Q: What is the target?

A: A hemerythrin HHE cation binding region protein from Neptuniibacter, or possibly one domain of it. The site is a mostly helical surface. All structures and binding effects here are computed, not measured.

Q: The target sequence is: MKRVEALIPLSKDHHKALVTAKRIADLQAQAEQEIGEYWDAKREVIRDELLPHFSSEEHALGPLLTQDGDQYHQRLLDEHQMLLGLLAEKGSNNAFKFSELLKQHVRFEERELFPWLEANYSAEILERAMPEDYKA

The starting binder, a nanobody, is: QVQLQESGGGLVQAGGSLRLSCAASGSIRRVYDMDWDRQAPGKQRELVATISRNGRAGYADSVKGRFTISRDNAKNTVYLQMNSLKPEDTAVYYCNAEAVGDSGIIEEYWGQGTQVTVSS

Predicted starting complex, target first:
């Protein structure tokens, strides 16, 4: 299955996010101090990468998530806020919660949200909705 | 196949400086985050610094203000400038990169490490 062109840049961001989630999950065998140092160094870098991504989804795609899409819109907003909340806090426990939620969130967008958008809107409408900095 | 090669380690007195380099080579399509980790004798490996493809850097609290990570995307190379070195900075320093090689997927690659020894 081929992703609609307008959504490909978001899917590339998601691919990187899944790698991030896996790296954090792989720390489970490490001492809590190492996990904490990883999280303390990485969390603000991760936040700075995700904020433009979340903003684009909320402002560009959110208005398209009406009627049947309302529940997707609510889940998008809720999970973005939960992820940002976890990134705001130090601690190894927050790192693992973030990893699991990020993985689940990317899967929600790739397996439910994006297919719904692709089924309900033309590629032209999706292209027009996306911000200029996300257009190839 | 992607390979990482560290250089720049050595023996230095406390208060001194060293600059580490790590170059990625081989069949590379794209390099994402590049990190420096370290492992002191008898301790677990820990992240020291990270830098994203767009140059955003993060640091462990123990090195903030003393170490600076940077990268040259054209050379697929990451650097660690280590100033005001302390004996507790003594460790093997490892380079790590997230990169896409021949497989077409993002994978994690590690260097073999370079020894940094800080004498008191």
């Amino acid at each position: 299955m081929k992703r609609v062109e307008a959504l490909i840049p978001l899917s590339k961001d998601h691919h990187k996010a899944l790698v991030t989630a896996k790296r954090i999950a792989d720390l489970q065998a490490q001492a809590e101090q190492e996990i904490g140092e990883y999280w303390d160094a990485k969390r603000e870098v991760i936040r700075d990468e995700l904020l433009p991504h979340f903003s684009s989804e909320e402002h560009a795609l959110g208005p398209l998530l009406t009627q049947d899409g309302d529940q997707y819109h609510q889940r998008l907003l809720d999970e973005h806020q939960m992820l940002l909340g976890l990134l705001a806090e130090k601690g190894s426990n927050n790192a693992f919660k973030f990893s699991e939620l990020l993985k689940q969130h990317v899967r929600f967008e790739e397996r439910e949200l994006f297919p719904w958008l692709e089924a309900n809107y033309s590629a032209e409408i999706l292209e027009r909705a996306m911000p200029e900095d996300y257009k190839a | 196949q992607v390979q990482l090669q560290e250089s720049g380690g050595g023996l230095v007195q406390a208060g001194g400086s060293l600059r580490l380099s790590c170059a990625a080579s081989g069949s590379i399509r794209r390099v994402y985050d590049m990190d420096w980790d370290r492992q002191a004798p008898g301790k677990q490996r820990e992240l020291v610094a990270t830098i994203s493809r767009n140059g955003r850097a993060g640091y462990a609290d123990s090195v903030k203000g003393r170490f600076t990570i940077s990268r040259d995307n054209a050379k697929n190379t990451v650097y660690l400038q280590m100033n005001s070195l302390k004996p507790e900075d003594t460790a093997v320093y490892y380079c790590n990169a997230e990169a896409v090689g021949d497989s077409g997927i993002i994978e994690e690659y590690w260097g073999q490490g370079t020894q940094v020894t800080v004498s008191s």

Where do they meet?

A: Numbering runs sequentially along each chain, with no antibody scheme. The binder's acidic D33 and D35 in CDR1, and E98 and E108 in CDR3, face a basic patch formed by target K16, R23 and K42. In CDR2, T50 hydrogen-bonds to target K42 and R56 pairs with target D48. Binder I106 lies against target H15, K16 and V19, and framework L47 against target Y38, A41 and K42.

Q: Does N54→R with V100→E help or hurt?

A: It helps predicted binding, and this variant becomes the working design. Neither original residue has a steady contact. E100 in CDR3 now forms a salt bridge with target K12, while R54 in CDR2 grazes target D48 and P52. Binder D37 also replaces E98 as a partner of target R23. Both new charges suit their surroundings, but neither mutation can be credited alone.

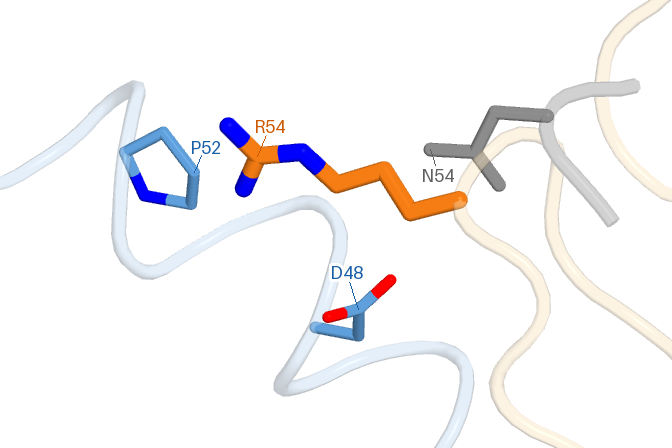
N54→R beside target D48 and P52, with the old side chain gray, the new one orange and target residues blue. Dashes in these pictures mark polar contacts in a single prediction; the text goes by what most predictions agree on, which may be fewer bonds.

Q: Imagine the working design with only G58→L changed. How does its affinity compare?

A: Predicted affinity is far lower, so glycine stays. G58 in CDR2 just brushes target A41 and V45, and with leucine the binder cannot be placed reliably. There may be too little room against this helix for a bulky side chain.

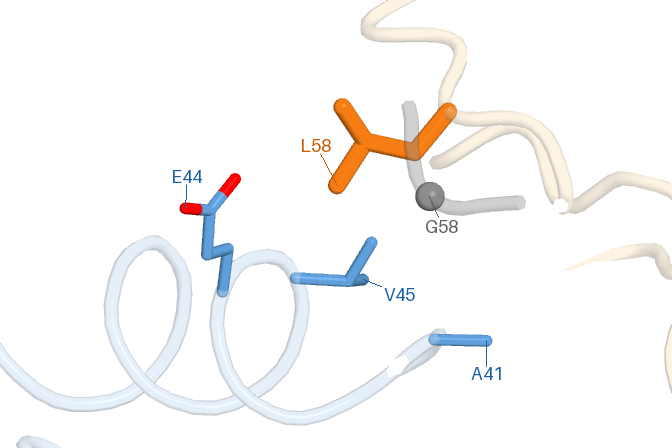
G58→L with target A41, E44 and V45.

Q: If we swap in A57→T, does the binder hold on any differently?

A: Not really: the predicted hold is about the same, and A57 is kept. Either residue at this CDR2 position only skims target V45, so threonine's extra methyl and hydroxyl seem to find nothing useful to do.

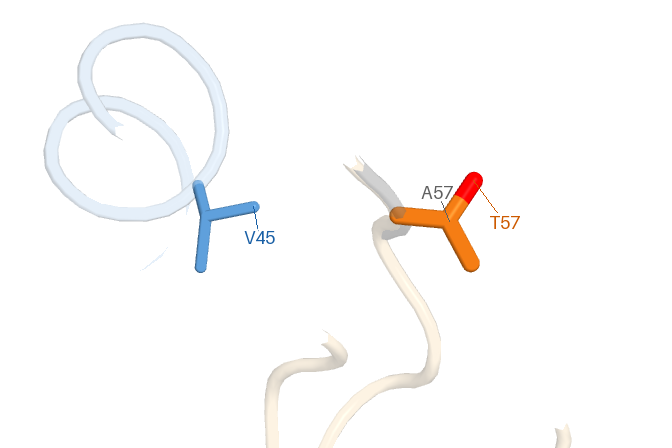
A57→T next to target V45.

Q: What is the expected affinity change for G58→K?

A: A large decrease is expected, and the variant is dropped. Glycine's light contact with target A41 and V45 gives way to an uncertain binding arrangement. Lysine might seem suited to nearby target E44, but it fares like leucine, suggesting that space or glycine's backbone freedom matters more than charge.

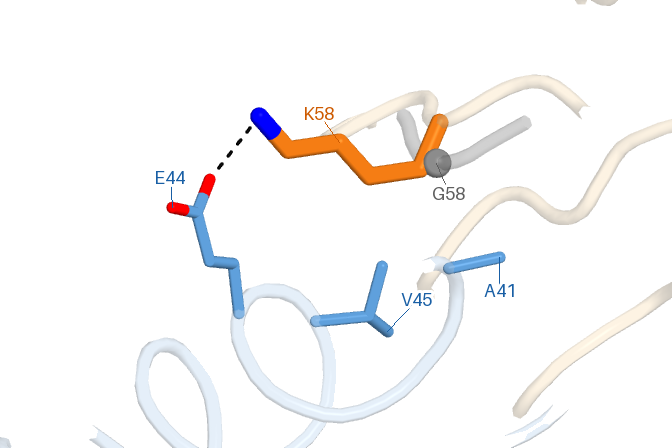
G58→K with target A41, E44 and V45.

Q: Does the I106→E variant bind more tightly or more loosely?

A: Far more loosely, by prediction, so isoleucine remains. In the working design this CDR3 residue rests against target H15 and K16; with glutamate, no dependable complex emerges. A lysine has a hydrocarbon stem as well as a charged tip, and isoleucine may cover that stem better than an acid can.

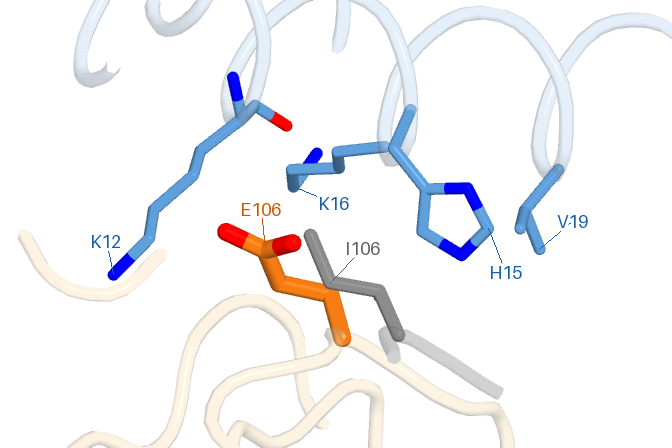
I106→E among target K12, H15, K16 and V19.

Q: Might R56→K be expected to bind more poorly?

A: No, it is predicted to bind better, and K56 joins the working design. In CDR2, arginine forms a salt bridge with target E44 and leans on V45 and D48; lysine lies against all three. Its slimmer tip may fit more easily while keeping the positive charge, though the contacts do not clearly explain the gain.

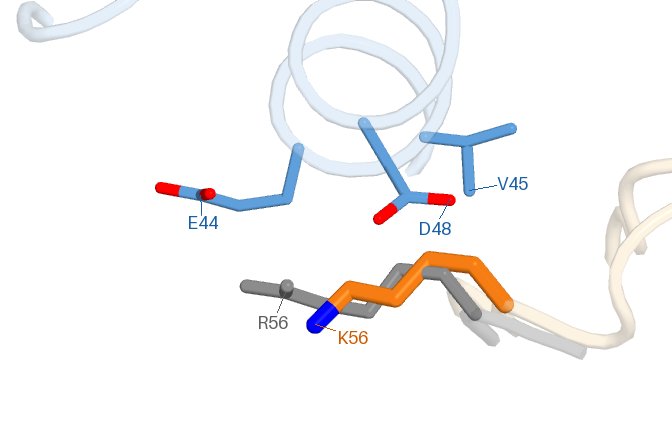
R56→K with target E44, V45 and D48.

Q: Does combining D33→Q and T50→L help or hurt?

A: It hurts predicted binding badly, and neither is kept. Binder D33 has salt bridges to target K16 and K42, whereas glutamine offers only a hydrogen bond to K42. Leucine keeps T50's contact with target K42 and V45 but lacks its hydrogen bond. Binder D35 also loses its bridge to K42. Poorer pairing of these lysines is a likely cause, though each mutation's share is unknown.

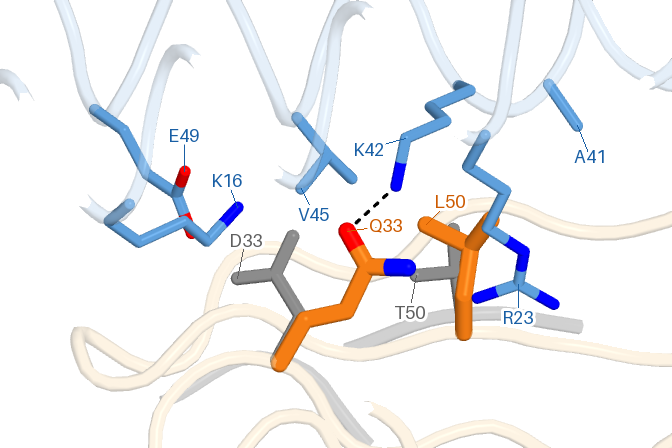
D33→Q and T50→L with target residues including K16, K42, V45 and E49.

Q: Suppose the only difference is S52→T. How does affinity compare?

A: It is computed to be far lower, so serine stays. S52 in CDR2 sits against target E49, and threonine reaches V45 as well. Binder K56 trades contact with target E44 for a bridge to D48, and framework Q44 loses its hydrogen bond to the backbone of target A31. The added methyl may nudge the binder out of position.

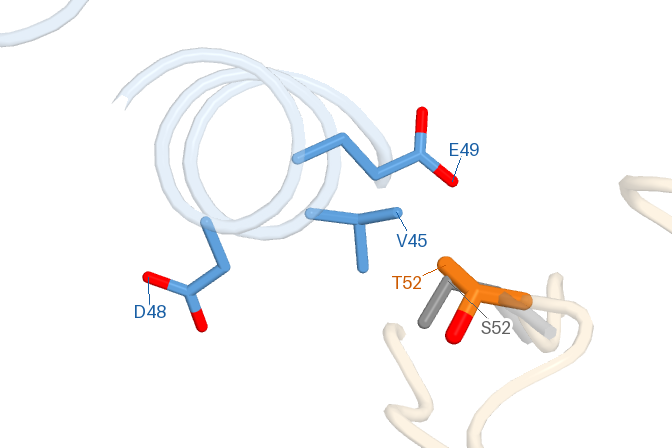
S52→T near target V45, D48 and E49.

Q: With S52→T and E100→Q together, does the hold change?

A: Yes, the modelled hold is much weaker, and both are discarded. Threonine again meets target V45 and E49, while neutral Q100 gives up the salt bridge to target K12. Since S52→T is already very costly alone, this variant cannot tell us what that bridge is worth.

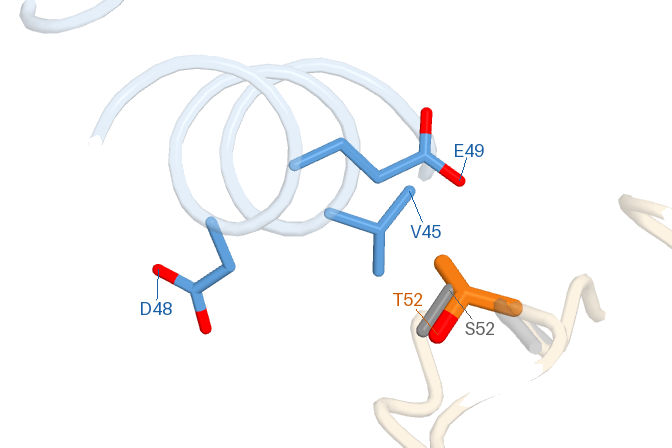
S52→T, one of the paired mutations, with target V45, D48 and E49.

Q: What affinity change is expected from E98→P with D102→L?

A: A large predicted increase, and both CDR3 mutations enter the working design. P98 gives up glutamate's salt bridge to target K16 and nestles against K16 and V19. Position 102 has no steady contact before or after. Elsewhere, binder S52 gains a hydrogen bond to target D48 and binder E108 reaches target V19, while binder D35 and N96 lose their links to target R23. Proline may hold the loop in a favorable shape, but its effect is not separated from leucine's.

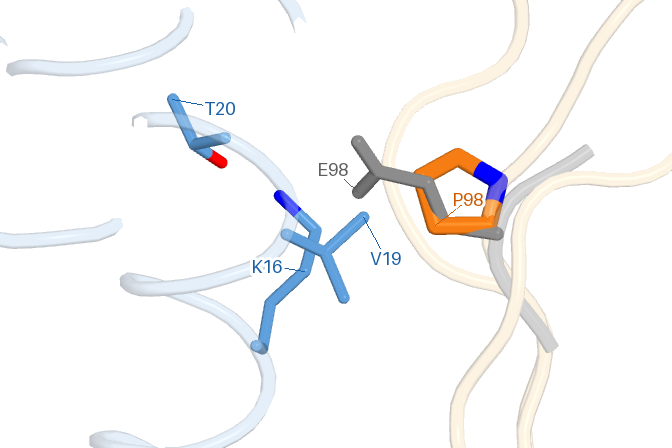
E98→P with target K16, V19 and T20.

Q: On this working design, does I106→E make binding tighter or looser?

A: Looser, in the prediction, so I106 stays. Glutamate touches target K12 and H15, with a backbone hydrogen bond to H15, but leaves K16. Binder P98 also loses contact with target V19. New polar links, including binder Y32 to target D13, apparently do not make up for the lost nonpolar contact.

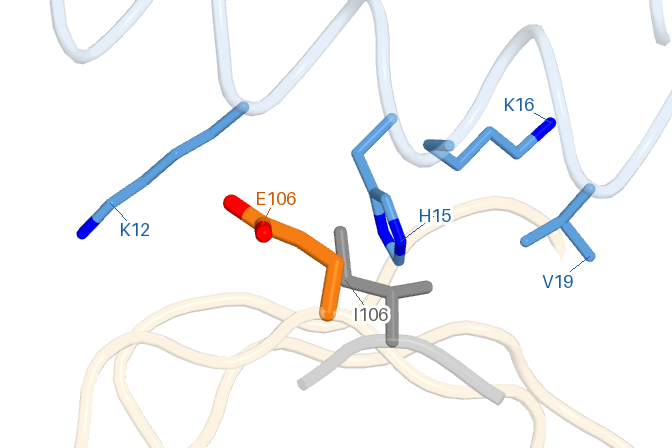
I106→E alongside target K12, H15, K16 and V19.

Q: Might Y32→R with I106→Q bind more poorly?

A: Yes, much poorer binding is expected, and neither is carried forward. In CDR1, R32 keeps tyrosine's contact with target K16 and adds a salt bridge to E49. Q106 retains target H15 but loses K16, as glutamate does. That loss, or a positive charge placed beside K16, may outweigh the new bridge.

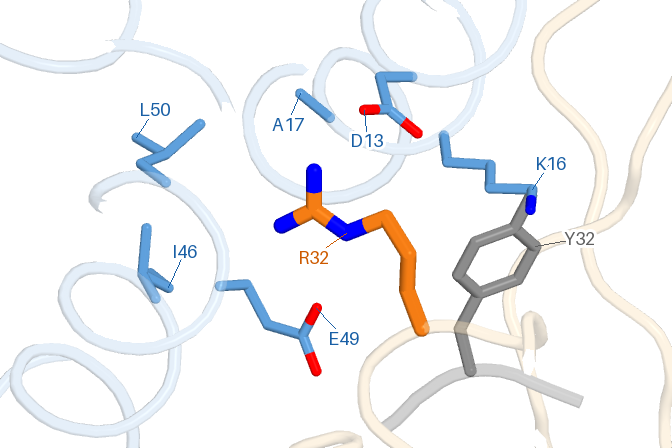
Y32→R with target residues including D13, K16 and E49.

Q: Does I51→L plus G58→D help or hurt?

A: It hurts predicted binding, so the working design stands. In CDR2, position 51 loses its faint contact with target V45, while D58 presses against target A41. The result fits a preference for glycine at 58, and nearby target acids may also disfavor aspartate, but I51→L could contribute.

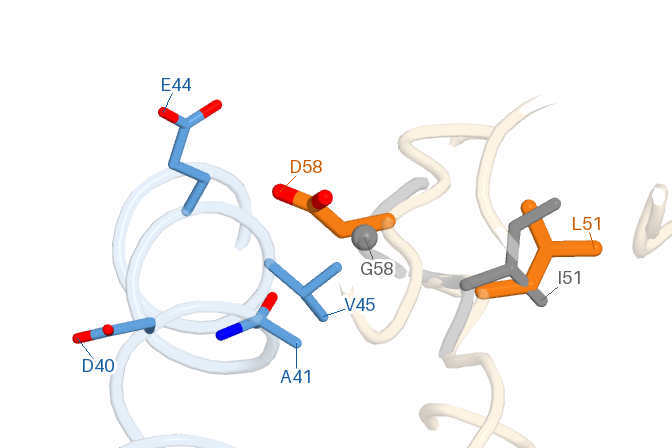
G58→D and I51→L with target D40, A41, E44 and V45.

Q: Picture a variant with T50→M and I106→Y. How does its affinity compare?

A: Predicted affinity is far lower, and both are set aside. T50 hydrogen-bonds to target K42, and I106 fits against target H15 and K16. Both replacements are larger, and methionine has no hydroxyl. Crowding is plausible, but the modelled complex is too uncertain to show it.

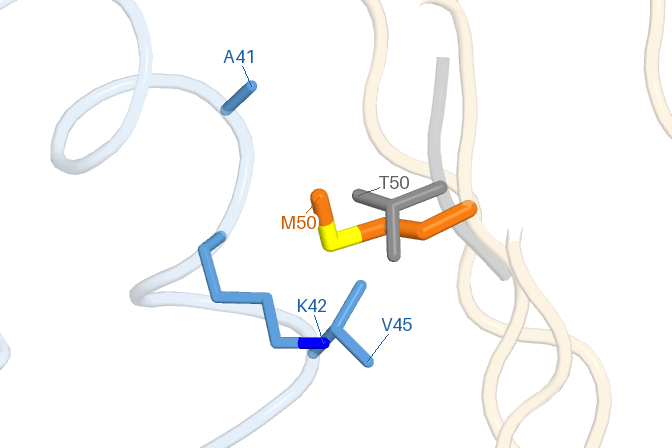
T50→M near target A41, K42 and V45.

Q: If we swap in S52→N and P98→I, does the binder hold on differently?

A: Not appreciably, by prediction, so S52 and P98 remain. Asparagine keeps serine's hydrogen bond to target D48 and adds one to the backbone of V45. Isoleucine meets target K16 and V19, as proline does. Binder K56 and E108 lose some close contact, so gains and losses may cancel.

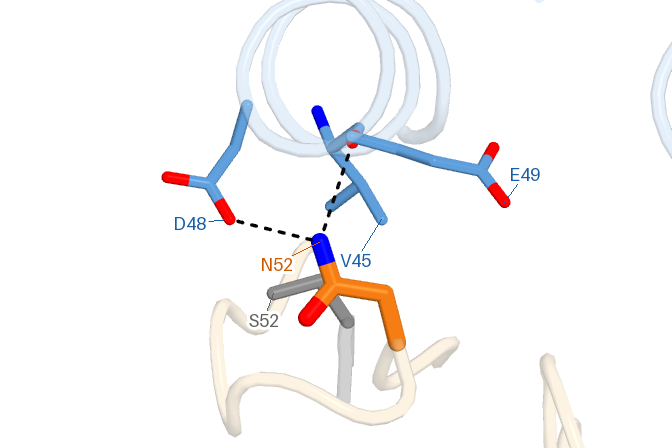
S52→N with target V45, D48 and E49.

Q: What is the expected affinity change for T50→V with R54→V?

A: A predicted decrease, and neither is adopted. V50 has threonine's shape and still touches target K42 and V45, but cannot hydrogen-bond to the lysine. R54, which in the working design pairs with target D48 and rests on P52, becomes a valine with no steady contact. Either lost polar interaction could be responsible.

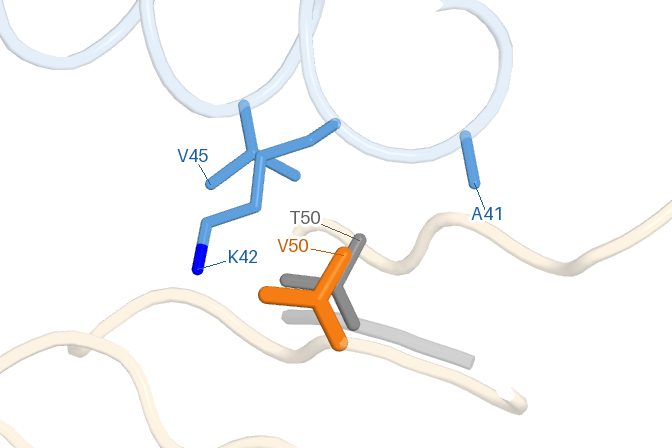
T50→V beside target A41, K42 and V45.

Q: Does the variant with R29→K and P98→I bind more tightly or more loosely?

A: It is predicted to bind more loosely and is not kept. R29 in CDR1 sits near the like charge of target K12, while K29 has no steady contact. I98 still meets target K16 and V19, but binder E108 slips off V19. That also happens in the other P98→I variant without a net cost, so the contacts leave this decline unexplained.

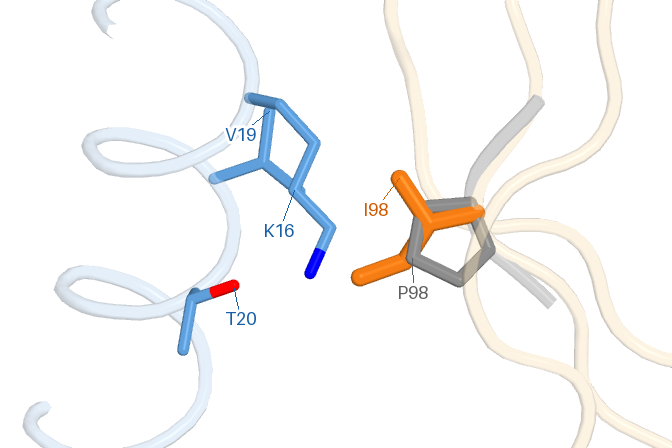
P98→I with target K16, V19 and T20.

Q: Might D35→R with E100→D be expected to bind more poorly?

A: Yes, far poorer binding is predicted, with no trustworthy placement of the binder, and both are rejected. D35→R puts a positive charge where an acid pairs with target K42. E100→D shortens the side chain that reaches target K12. The charge reversal seems the likelier cause, but it is not isolated.

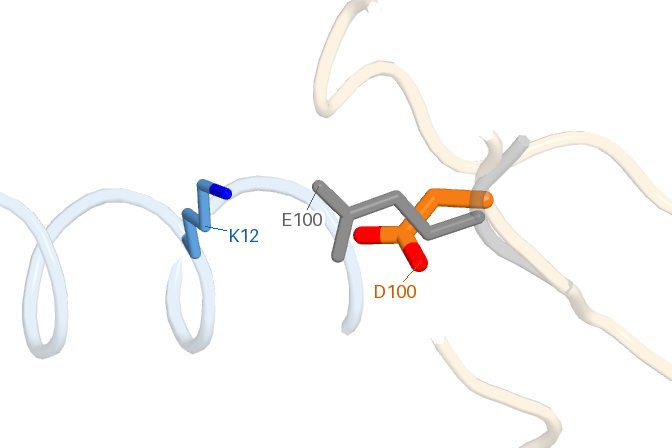
E100→D near target K12, with the variant laid onto the working design's pose.

Q: Which design comes out best overall?

A: The working design carrying N54→R, R56→K, E98→P, V100→E and D102→L. It is predicted to bind far better than the start, with a confidently modelled interface.

Its sequence is: QVQLQESGGGLVQAGGSLRLSCAASGSIRRVYDMDWDRQAPGKQRELVATISRRGKAGYADSVKGRFTISRDNAKNTVYLQMNSLKPEDTAVYYCNAPAEGLSGIIEEYWGQGTQVTVSS

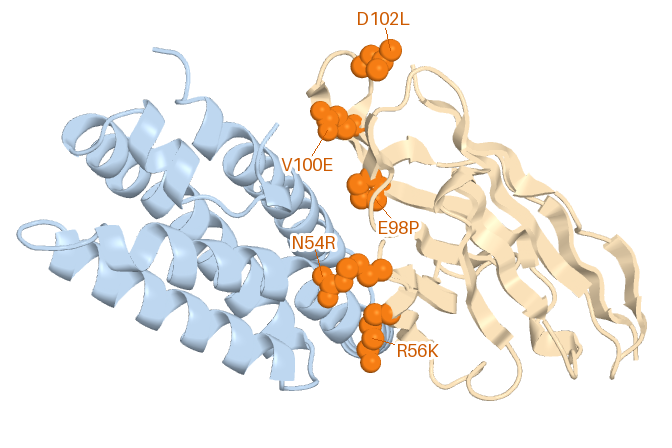
The whole final complex, with the target pale blue, the binder pale orange and side chains that differ from the start as orange spheres.

Q: What does this target want from a binder?

A: The predictions favor charges matched patch by patch. Binder acids D33, D35, D37, E100 and E108 meet target K12, K16, R23 and K42. Binder R54 and K56 meet target D48 and E44, with lysine preferred to arginine at 56. Nonpolar P98 and I106 cover target H15, K16 and V19, although proline's gain comes only in company with L102. In CDR2, the favored residues are small: T50 with its hydroxyl toward target K42, S52 with its hydroxyl toward target D48, and glycine at 58.

The predictions argue against bulk at binder position 58, threonine at 52 and glutamate at 106. Less directly, from paired mutations, they discourage removing the acids at 33 and 35 or the hydroxyl at 50. An added salt bridge or hydrogen bond does not ensure better predicted binding when the existing fit is disturbed.